The awkward thing about this site is that it is greasy and charged at once. A binder has to bury phenylalanines and isoleucines on a helical face while coping with the lysines, glutamates and polar backbone around them. Too much polarity wastes the greasy patch, and too much grease ignores the rim.

The target is an HMA domain-containing protein from the Parcubacteria group, possibly just one domain of it. The binder is an antibody Fv, with its heavy chain called HC and its light chain LC. Numbering is sequential along each chain, not an antibody scheme.

Target sequence: MFTPINIILDKKKENPNFRIFNIQKKCIECEKIIFQELGIDKVKVLNIKNNIITVSCQNKTILNEIQLRKKTILNKIKTNKGYNIKNIKTV

Starting binder: VH: EVQLVQSGAEVKKPGESLKISCKGSGYDFSKSFMGWVRQMPGEGLEWLGIINPADSETKYSPSFQGQVTISVDKSINTAYLHWSSLKASDTAMYFCARGLLERGYYYRYSLTLDPWGQGTLVTVSS VL: EIQMTQSPSTLSASVGDRVTITCRASQSVYGELAWYQQKPGKAPKLLIYKNSNLQSGVPSRFSASGSGTEFTLTISGLQPDDFATYYCQQDYVGILAFGQGTKVEIK

Structure prediction before any mutation:
């Protein structure tokens, strides 16, 4: 039995990757800790790369508050989840 | 045309083992997730788990962890759902489905199922 | 864990009607929502992905919207081919959850 297998490239958005889900979970957890610290439900954690989290909010005053409380936020992330986040980048 | 073709219906007794299959064609098998979904008679859809065919890494629904095994043989573009010991409560229709991971803004990804296999009816009775 | 609740469970409608199906999450959906159509004895078919995008080949009478915890699927001008069961689906970090389904029946 000899039949050539034709692989037709499908329109894929991303290759399968469980690492993406792990990073997404960490982002969600950090977002919840920031909400617990600030009491404000408008901040999004967009990425974790090289132990730096990137955060976004439409309100620039909230971003400034995050930077002012950075050490407290990072300590809560370490204490509650064990993540060694070195810095918070705001965009 | 992307197609998922599943193995035929099964009639089994409690305690027997079973492995059902899902063969993919028309796409690069290693570049999409493969998922399994259960539908009990007259009921809704229940997700069982997904597998990355490239490395066989698998994630199960917490409700089904340890009850079934998902595996692949990527040399023949085939995924499997395996029971070591069937129960009457395993009677259901089982679908495979290709899992498409789509990138949203930053880490807002979505996982959707397209296409689906035709289904495999598994009947477990004394 | 995110739970998805659809309403109504069953909906009776006539050809030409506008019908709306609601899917509610127990907490904000972090990923994006999909909608599926299933006819008796058949596999589900993807209708909507990423909250509001129509899958290729799906008629424009289907639309969807929503964010956060509440999402809707709307069929404008119901056709005979649309009598089926509809499911919403979200994923949470690679764990999928389906709503319990909404059966759309002919009145």
């Amino acid at each position: 039995m000899f039949t050539p297998i034709n692989i037709i490239l499908d329109k894929k958005k991303e290759n399968p990757n469980f690492r993406i889900f792990n990073i997404q979970k960490k982002c969600i957890e950090c977002e919840k800790i920031i909400f617990q610290e600030l009491g404000i439900d408008k901040v999004k954690v967009l990425n974790i790369k090289n132990n730096i989290i990137t955060v976004s909010c439409q309100n620039k005053t909230i971003l400034n508050e995050i930077q002012l409380r950075k050490k407290t936020i990072l300590n809560k992330i370490k204490t509650n989840k064990g993540y060694n986040i070195k810095n918070i980048k705001t965009v | 045309e992307v197609q998922l073709v599943q193995s035929g219906a099964e009639v089994k007794k409690p305690g027997e083992s079973l492995k059902i299959s899902c063969k993919g064609s028309g796409y690069d098998f290693s570049k999409s997730f493969m998922g399994w979904v259960r539908q009990m008679p007259g009921e809704g859809l229940e997700w069982l788990g997904i597998i990355n065919p490239a490395d066989s890494e698998t994630k199960y629904s917490p409700s089904f962890q340890g009850q079934v095994t998902i595996s692949v043989d990527k040399s023949i573009n085939t995924a499997y759902l395996h029971w070591s010991s069937l129960k009457a409560s395993d009677t259901a229709m089982y679908f495979c489905a290709r899992g498409l991971l789509e990138r949203g803004y930053y880490y807002r990804y979505s996982l959707t199922l397209d296409p689906w296999g035709q289904g495999t009816l598994v009947t477990v009775s004394s | 864990e995110i739970q998805m609740t659809q309403s109504p469970s069953t909906l009776s409608a006539s050809v030409g009607d506008r019908v709306t199906i609601t899917c509610r999450a127990s907490q904000s959906v972090y990923g994006e929502l999909a909608w599926y159509q299933q006819k008796p004895g058949k596999a589900p078919k993807l209708l909507i992905y990423k909250n509001s995008n129509l899958q290729s080949g799906v008629p424009s009478r289907f639309s969807a919207s929503g964010s956060g915890t509440e999402f809707t699927l709307t069929i404008s001008g119901l056709q005979p081919d649309d009598f089926a069961t509809y499911y919403c689906q979200q994923d949470y970090v690679g764990i999928l959850a389906f709503g319990q389904g909404t059966k759309v029946e002919i009145k």

Structures and effects alike are computed, coming from a structure prediction model's view of the interface, and no experiment backs any of them.

At the start, HC Phe33 and Asn52 cover target Pro16 and Phe18, HC Arg103 pairs with target Glu14, and LC Tyr30 and Tyr92 lie on target Ile28. Each mutant below is compared with the running best, which changes only when a mutant beats it.

**HC Phe33, Asn52, Arg103 and Tyr107**

The first mutant carries Phe33Asn, Asn52Asp, Arg103Asn and Tyr107Trp, all in the HC. Together they are expected to lower affinity for the target sharply, so the start stays the running best. Phe33 (CDR-H1) sits against target Pro16, Asn17, Phe18 and Phe21, Asn52 (CDR-H2) hydrogen-bonds to the Pro16 backbone, and in CDR-H3 Arg103 forms a salt bridge with Glu14 while Tyr107 hydrogen-bonds to Asn47. The mutant has no reliable predicted pose to compare. Putting polar Asn in a greasy spot and dropping the Arg charge probably hurt, but the four can't be separated.

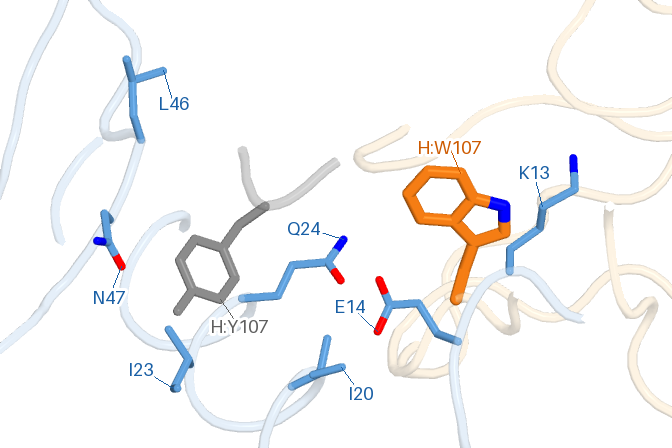
Close-up of HC Tyr107Trp laid onto the earlier design's pose, old side chain gray, new one orange, and target residues including Ile23, Leu46 and Asn47 blue. In every panel, a dashed line is a polar contact in that particular model; the text counts only contacts that most of the models share.

**HC Ser32, Glu102, Arg103 and Tyr106**

This mutant combines Ser32Phe, Glu102Asp, Arg103Ser and Tyr106Val in the HC. Of the two, the running best is the better predicted binder, and it stays. Phe32 only grazes target Pro16, as Ser32 did. In CDR-H3, Asp102 loses Glu102's contact with Lys13, Ser103 gives up the Glu14 salt bridge, and Val106 leaves Leu46 for a light touch on Asn47. Losing the positive charge opposite Glu14 is a likely part of the cost, though not an isolated one.

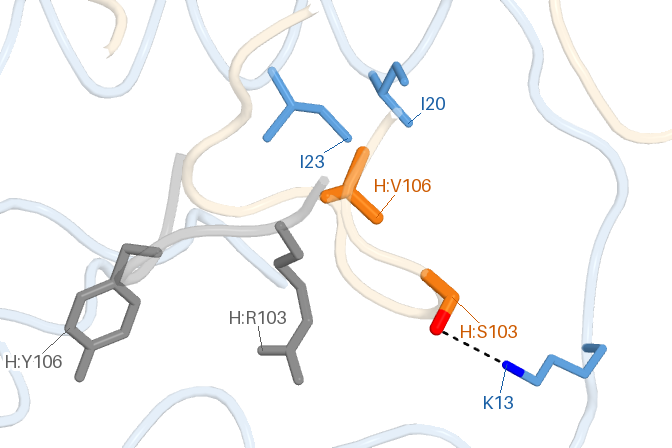
Close-up of HC Tyr106Val and Arg103Ser, with the old binder laid onto the new pose and target Lys13, Ile20 and Ile23 shown.

**HC Asn52, Tyr105, Tyr106 and Tyr109**

Here the HC edits are Asn52Ser, Tyr105Glu, Tyr106Gly and Tyr109Phe. Once they are introduced, the binder becomes a tighter one by prediction, and all four carry forward. Ser52 keeps the hydrogen bond to the target's Pro16 backbone. Glu105, where Tyr105 had no lasting contact, forms a salt bridge with Lys44. Gly106 swaps Tyr106's packing on Leu46 for a backbone pairing with Thr3. Phe109 trades Glu14 for Ile5, Phe21 and Gln24 while keeping Ile20. The pose shifts too, so credit is shared; a new opposite-charge pair and a greasier residue 109 plausibly help.

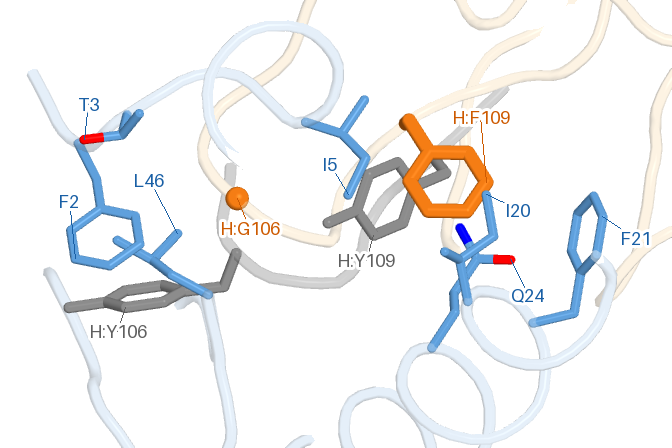
Close-up of HC Tyr109Phe and Tyr106Gly, with the old binder laid onto the new pose and target Thr3, Ile5, Ile20, Phe21 and Gln24 among those shown.

**HC Asp55, LC Tyr30 and Val93**

The edits are HC Asp55Asn with LC Tyr30Asn and Val93Leu. This set is expected to lower affinity for the target, so the running best holds. In CDR-L1, Tyr30 lies across target Gln24, Ile28 and Glu31 and hydrogen-bonds to the Val45 backbone; Asn30 merely brushes Gln24. Leu93 (CDR-L3) keeps Val93's contacts with Phe21, Gln24 and Lys25, and residue 55 (CDR-H2) stays marginal beside Asn17. The contacts point to losing the big aromatic at LC 30, although the pose also moves.

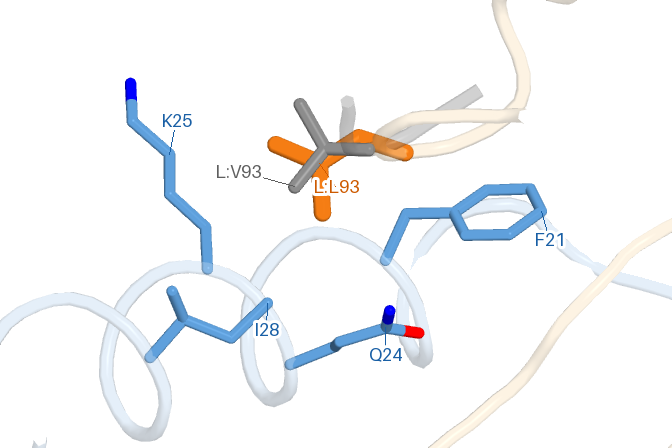
Close-up of LC Val93Leu with target Phe21, Gln24, Lys25 and Ile28.

**HC Arg103, Gly106 and Phe109**

Three CDR-H3 edits go in: Arg103Asp, Gly106Tyr and Phe109Tyr. Of the two, the running best is predicted to be the better binder by a wide margin, and it stays. Arg103 only grazes target Asn6 by now, and Asp103 finds nothing. Tyr106 packs against Thr3 and Leu46 but gives up Gly106's backbone pairing with Thr3. Tyr109 keeps its backbone hydrogen bond to Gln24 yet loses its packing on Ile5, Ile20 and Phe21. A polar hydroxyl may suit that greasy pocket less well than plain Phe.

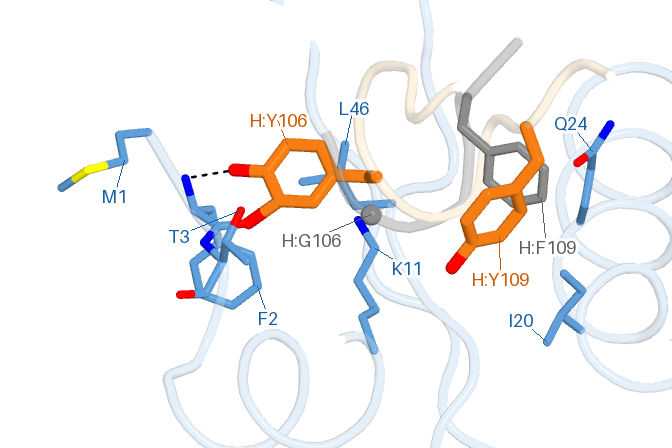
Close-up of HC Phe109Tyr and Gly106Tyr with target Thr3, Ile20, Gln24 and Leu46 among the residues shown.

**HC Ala54, Glu57, Lys59 and LC Glu32**

This mutant has HC Ala54Pro, Glu57Gln and Lys59Arg, plus LC Glu32Gly. Once these are introduced, the binder becomes a tighter one by prediction, and all four carry forward. In CDR-H2, Pro54 rests on target Pro16 where Ala54 touched Asn15, while Gln57 and Arg59 stay on Phe18 just as their predecessors did. LC residue 32 (CDR-L1) has no lasting contact either way. HC Leu101 also gains Phe21. These small changes don't really explain the gain.

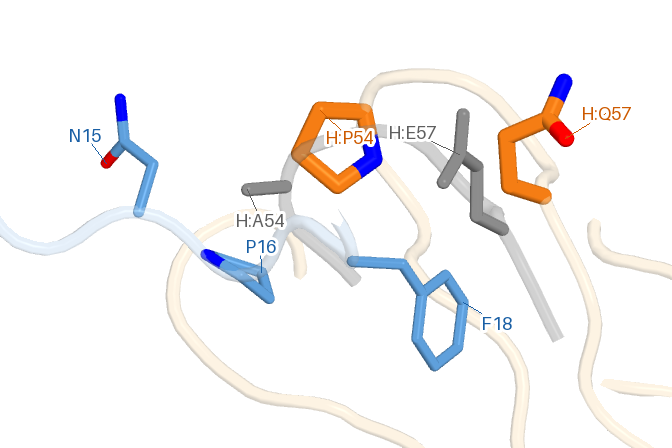
Close-up of HC Ala54Pro and Glu57Gln with target Asn15, Pro16 and Phe18.

**HC Ser32, Arg108 and LC Tyr30**

The edits are HC Ser32Phe and Arg108Gln with LC Tyr30Leu. They are expected to lower affinity for the target by a large amount, so the running best stays. In CDR-H3, Arg108 forms a salt bridge with target Glu31 and packs along Lys44 and Leu46; Gln108 only skims Gln24 and Lys44. Leu30 keeps Ile28 but loses Gln24, Glu31 and the hydrogen bond to Val45's backbone. Phe32 adds nothing over Ser32. Neutral Gln can't replace the charge pairing with Glu31, which likely contributes.

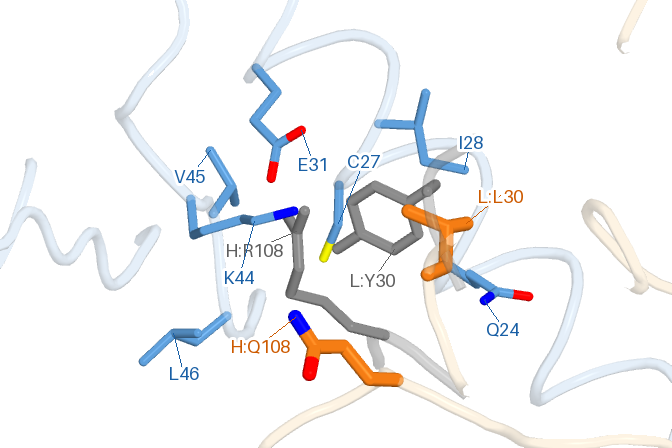
Close-up of LC Tyr30Leu and HC Arg108Gln with target Ile28, Glu31, Lys44 and Val45 among the residues shown.

**HC Ser30, Pro53, Thr58 and LC Tyr30**

Now the HC takes Ser30Gly, Pro53Leu and Thr58Ser, and the LC takes Tyr30Val. Of the two, the running best is again the better predicted binder. HC residues 30, 53 and 58 make only marginal contacts with target Pro16 or Phe18 beforehand, and the edits add none. Val30 holds on to Ile28 alone, without Tyr30's reach to Gln24 and Glu31 or its hydrogen bond to the Val45 backbone. The smaller, non-aromatic side chain is the most visible loss, though not a proven sole cause.

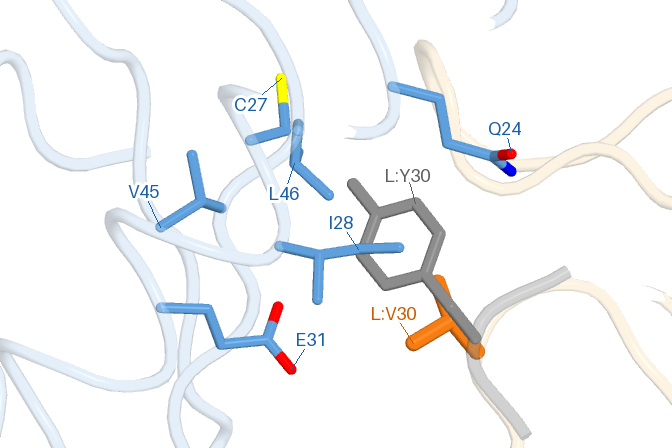
Close-up of LC Tyr30Val with target Gln24, Ile28, Glu31 and Val45 among the residues shown.

**HC Ser30, Leu111 and LC Gly94**

This one pairs HC Ser30Tyr and Leu111Tyr with LC Gly94Glu. Once they are introduced, the binder becomes a much weaker one by prediction, and none is kept. All three positions sit at the edge of the contact: Ser30 grazes target Pro16, while Leu111 and Gly94 graze Phe21. Tyr30 and Tyr111 lose even that, and Glu94 only brushes Lys25, despite the opposite charge. The pose shifts, and HC Phe109 comes off Phe21. Bulk at the edge may disturb the packing, but the contacts don't settle it.

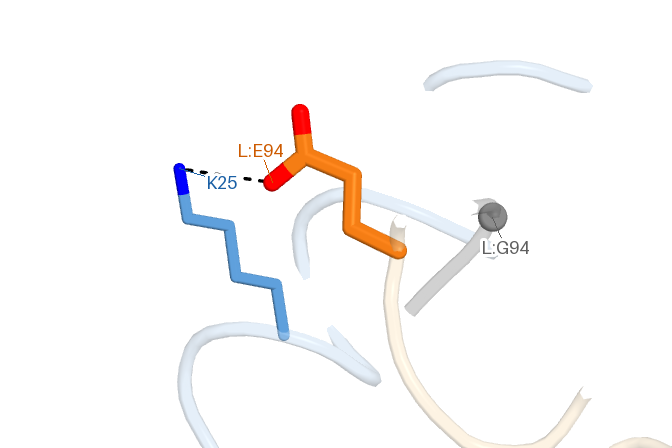
Close-up of LC Gly94Glu, with the old binder laid onto the new pose and target Lys25 shown.

**HC Ser32, Phe109 and LC Tyr30, Tyr92**

The edits are HC Ser32Gln and Phe109Leu with LC Tyr30Phe and Tyr92Trp. Together they are expected to lower affinity for the target, and the running best stays. Leu109 keeps target Ile20 and Gln24 but loses Phe21 and the backbone hydrogen bond to Gln24. Phe30 still covers Gln24, Ile28 and Glu31, minus the hydrogen bond to Val45's backbone, and Trp92 stays on Ile28. HC Ser52 also drops its bond to the Pro16 backbone as the pose moves. Leu is greasy but not aromatic, which may be why it fills in poorly for Phe109.

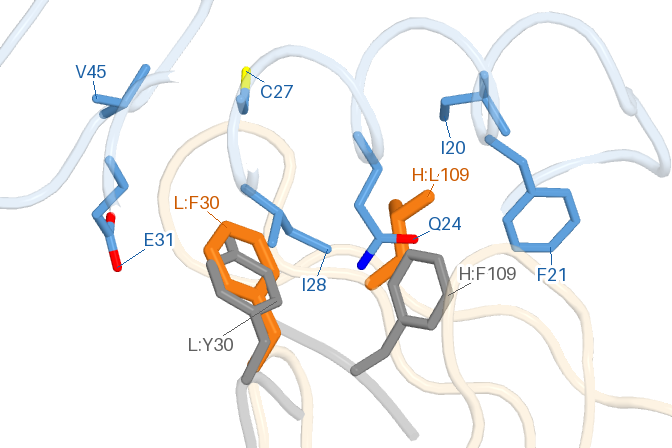
Close-up of LC Tyr30Phe and HC Phe109Leu with target Ile20, Phe21, Gln24 and Ile28 among the residues shown.

**HC Pro54, Glu105 and Tyr107**

Three HC edits here: Pro54Ile, Glu105Trp and Tyr107Ile. Of the two, the running best is predicted to be the better binder. Ile54 keeps target Pro16 and adds Asn15. Trp105 stays on Leu46 and reaches Ser56 but can't keep the salt bridge with Lys44. Ile107 retains its backbone hydrogen bonds to Gln24 and Leu46, yet loses packing on Ile20 and Asn47 while gaining Leu9 and Cys27. Removing the negative charge near Lys44 is a reasonable suspect.

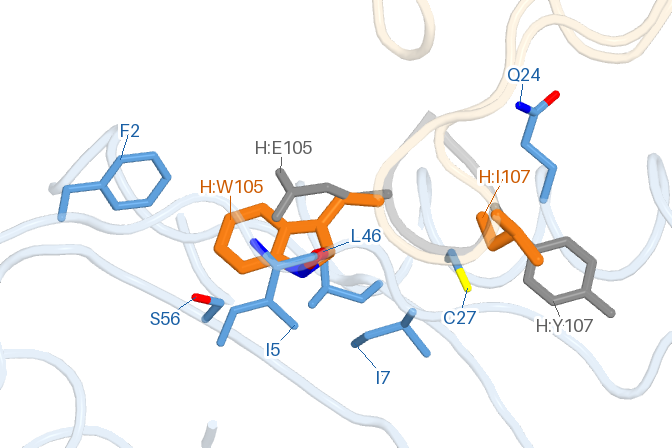
Close-up of HC Tyr107Ile and Glu105Trp with target Gln24, Cys27, Leu46 and Ser56 among the residues shown.

**HC Leu100 and LC Tyr92, Val93**

The edits are HC Leu100Lys with LC Tyr92Ala and Val93Tyr. Once they are introduced, the binder becomes a tighter one by prediction, and all three carry forward. Lys100 (CDR-H3) touches nothing lasting, as before. Ala92 gives up Tyr92's packing on target Ile28, but Tyr93 takes up Ile28 itself, keeps Phe21 and Lys25, and adds a backbone hydrogen bond to Gln24. HC Tyr107 also gains Ile8. A broad aromatic at LC 93 plausibly makes up for the smaller neighbor.

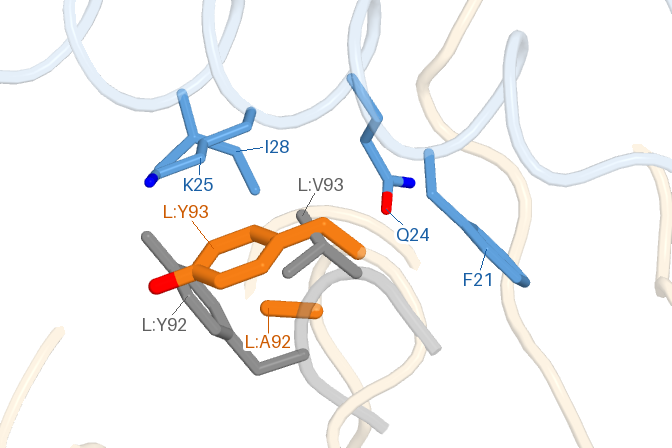
Close-up of LC Val93Tyr and Tyr92Ala with target Phe21, Gln24, Lys25 and Ile28.

**HC Phe33, Ile50, Leu101 and LC Tyr30**

This mutant carries HC Phe33Tyr, Ile50Ala and Leu101Ile with LC Tyr30Phe. The set is expected to leave affinity for the target about where it was, so the running best isn't replaced. Tyr33 keeps all of Phe33's contacts and adds a hydrogen bond to target Asn17's backbone. Ala50 (CDR-H2) nearly lets go of Phe18 and loses Phe21, while Ile101 picks Phe21 up. Phe30 keeps Tyr30's packing but not its hydrogen bond to Val45's backbone. Gains and losses may simply cancel.

**HC Ser30, Ser52, Arg108 and LC Tyr93**

In go HC Ser30Ala, Ser52Glu and Arg108Pro with LC Tyr93Pro. Of the two, the running best is by far the better predicted binder. It has Ser52 bonded to target Pro16's backbone, Arg108 paired with Glu31, and Tyr93 over Phe21, Lys25 and Ile28. The mutant's predicted pose is too uncertain to read contacts from. Pro108 certainly can't supply the positive charge that Glu31 faces, but the other edits may matter as much.

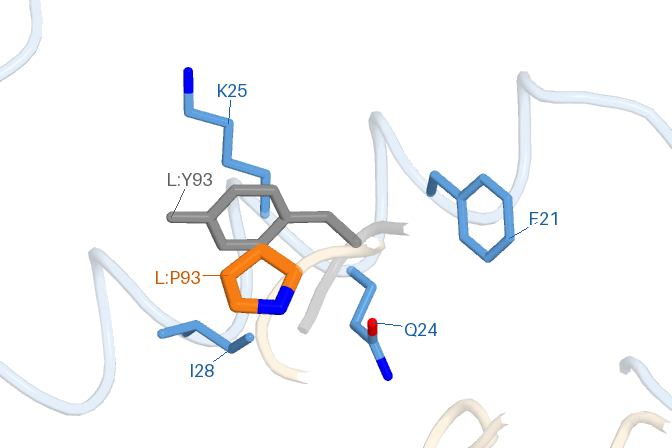
Close-up of LC Tyr93Pro laid onto the earlier design's pose, with target Phe21, Gln24, Lys25 and Ile28.

**HC Phe33, Ser52, Glu102 and Arg103**

The HC edits are Phe33Leu, Ser52Asp, Glu102Tyr and Arg103Asp. Once they are introduced, the binder becomes a weaker one by prediction, and none is kept. Leu33 holds target Asn17 and Phe21 but loses Pro16 and Phe18. Asp52 moves its hydrogen bonding from Pro16's backbone to Asn17. Arg103, which now packs on Asn6 and Leu9, becomes an Asp with no lasting contact, and residue 102 has none either way. The smaller, non-aromatic Leu33 probably covers the patch less well.

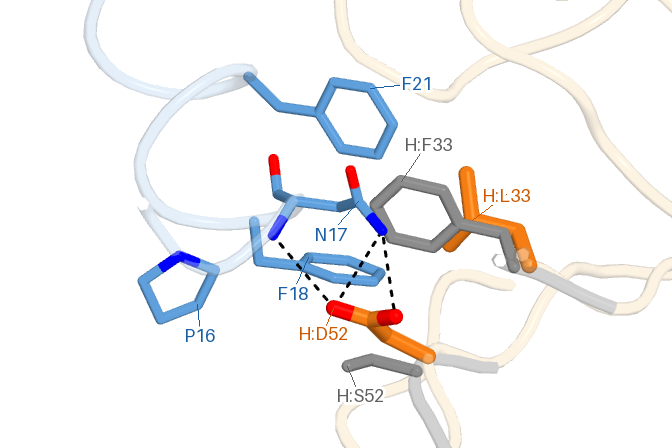
Close-up of HC Ser52Asp and Phe33Leu with target Pro16, Asn17, Phe18 and Phe21.

**HC Thr58, Gly104 and Tyr107**

This mutant takes Thr58Lys, Gly104Phe and Tyr107Val in the HC. The set is expected to lower affinity for the target severely, so the running best stays. Tyr107 is the hub of CDR-H3, touching Ile8, Ile20, Ile23, Gln24, Cys27 and Asn47; Val107 keeps only Ile23 and Asn47, plus the backbone pairing with Leu46. Phe104 loses Gly104's faint touch on Ile5, and Lys58 still just grazes Phe18. Val is probably too small to span what Tyr107 covers.

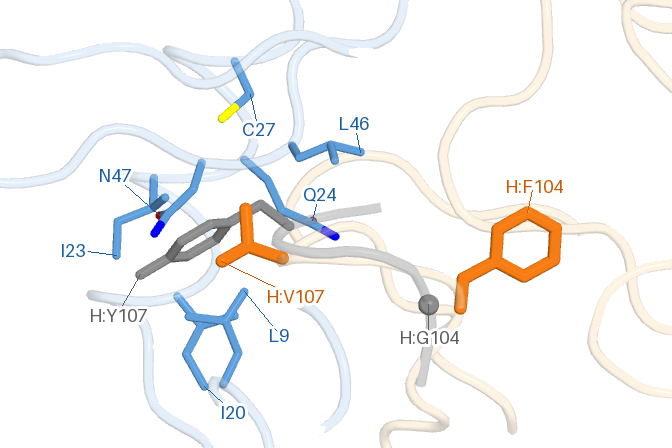
Close-up of HC Tyr107Val and Gly104Phe with target Ile20, Ile23, Gln24 and Asn47 among the residues shown.

**HC Ser32, Thr58, Glu102 and Phe109**

The HC edits are Ser32Phe, Thr58Gly, Glu102Met and Phe109Trp. Of the two, the running best is the better predicted binder by a large margin. Trp109 keeps target Leu9, Ile20 and its backbone hydrogen bond to Gln24 but loses Phe21. The other three positions contribute little before or after. The pose shifts, HC Arg108 ends up close to the like-charged Lys44, and Tyr107 loses Ile8. Trp may be too large for this spot.

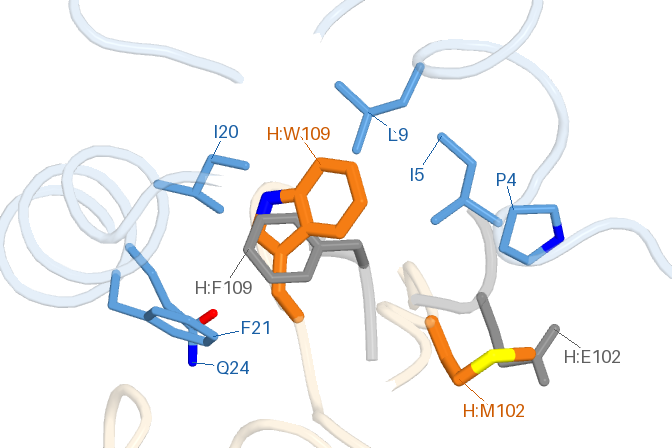
Close-up of HC Phe109Trp and Glu102Met with target Leu9, Ile20, Phe21 and Gln24 among the residues shown.

**HC Phe33, Arg59, Arg103 and Arg108**

The last mutant has Phe33Leu, Arg59Lys, Arg103Asp and Arg108Tyr in the HC. Once they are introduced, the binder becomes a far weaker one by prediction, and the running best stands. Before the edits, Phe33 and Arg59 cover target Phe18, Arg103 packs on Asn6 and Leu9, and Arg108 pairs with Glu31. Afterward there is no dependable pose to compare. Two arginines lose their positive charge, one of them facing Glu31, which likely hurts.

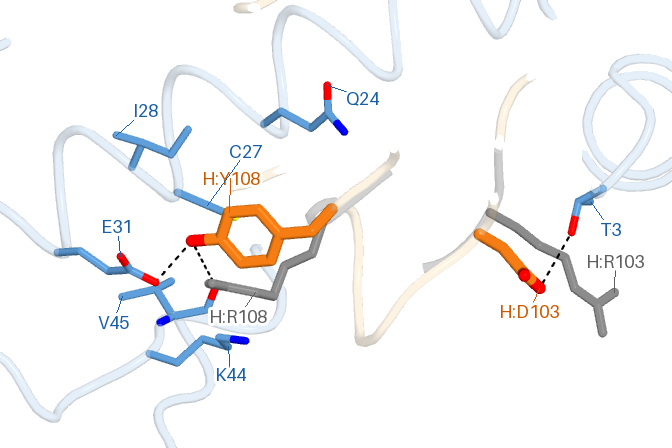
Close-up of HC Arg108Tyr and Arg103Asp with target Ile28, Glu31, Lys44 and Val45 among the residues shown.

**Where it ends up, and what this target wants**

The overall best is the mutant that brought in HC Leu100Lys with LC Tyr92Ala and Val93Tyr, on top of the edits carried forward earlier. It is predicted to bind far better than the start.

Final binder: VH: EVQLVQSGAEVKKPGESLKISCKGSGYDFSKSFMGWVRQMPGEGLEWLGIISPPDSQTRYSPSFQGQVTISVDKSINTAYLHWSSLKASDTAMYFCARGKLERGEGYRFSLTLDPWGQGTLVTVSS VL: EIQMTQSPSTLSASVGDRVTITCRASQSVYGGLAWYQQKPGKAPKLLIYKNSNLQSGVPSRFSASGSGTEFTLTISGLQPDDFATYYCQQDAYGILAFGQGTKVEIK

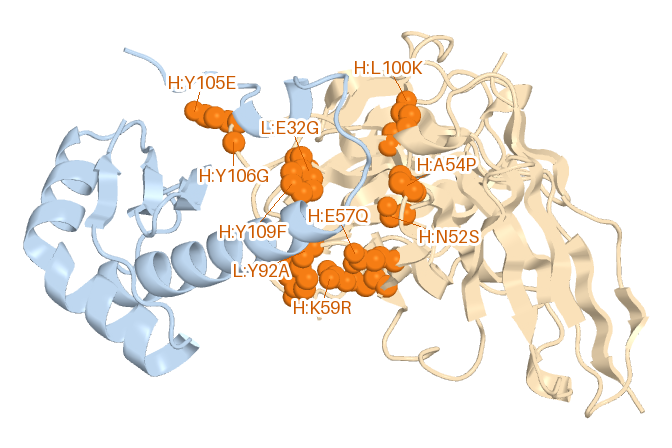
The whole final complex, target pale blue and binder pale orange, with side chains that differ from the start as orange spheres.

The predictions favor aromatics over the greasy helix. HC 33 wants Phe, with Tyr tolerated in a neutral set, while Asn and Leu appear only in losing ones. HC 107 wants Tyr, as Trp, Ile and Val all sit in losing sets. HC 109 favors Phe over Tyr, Leu or Trp. LC 30 wants a large aromatic: Asn, Leu and Val all lose, while Phe loses in one set and breaks even in another. LC 93 does well as Tyr.

Around the rim, the predictions favor charge matched to the target. HC Arg108 faces Glu31, and every set that replaces it does much worse. HC Glu105 suits the neighborhood of Lys44, and HC Arg103 is best left alone. HC 52 favors a small, uncharged polar residue that can reach the Pro16 backbone; Asp and Glu there come only with losses. Bulk at HC 32 never helps.

Nearly all of these edits arrived in groups, so treat each position's lesson as a strong hint, not an isolated result.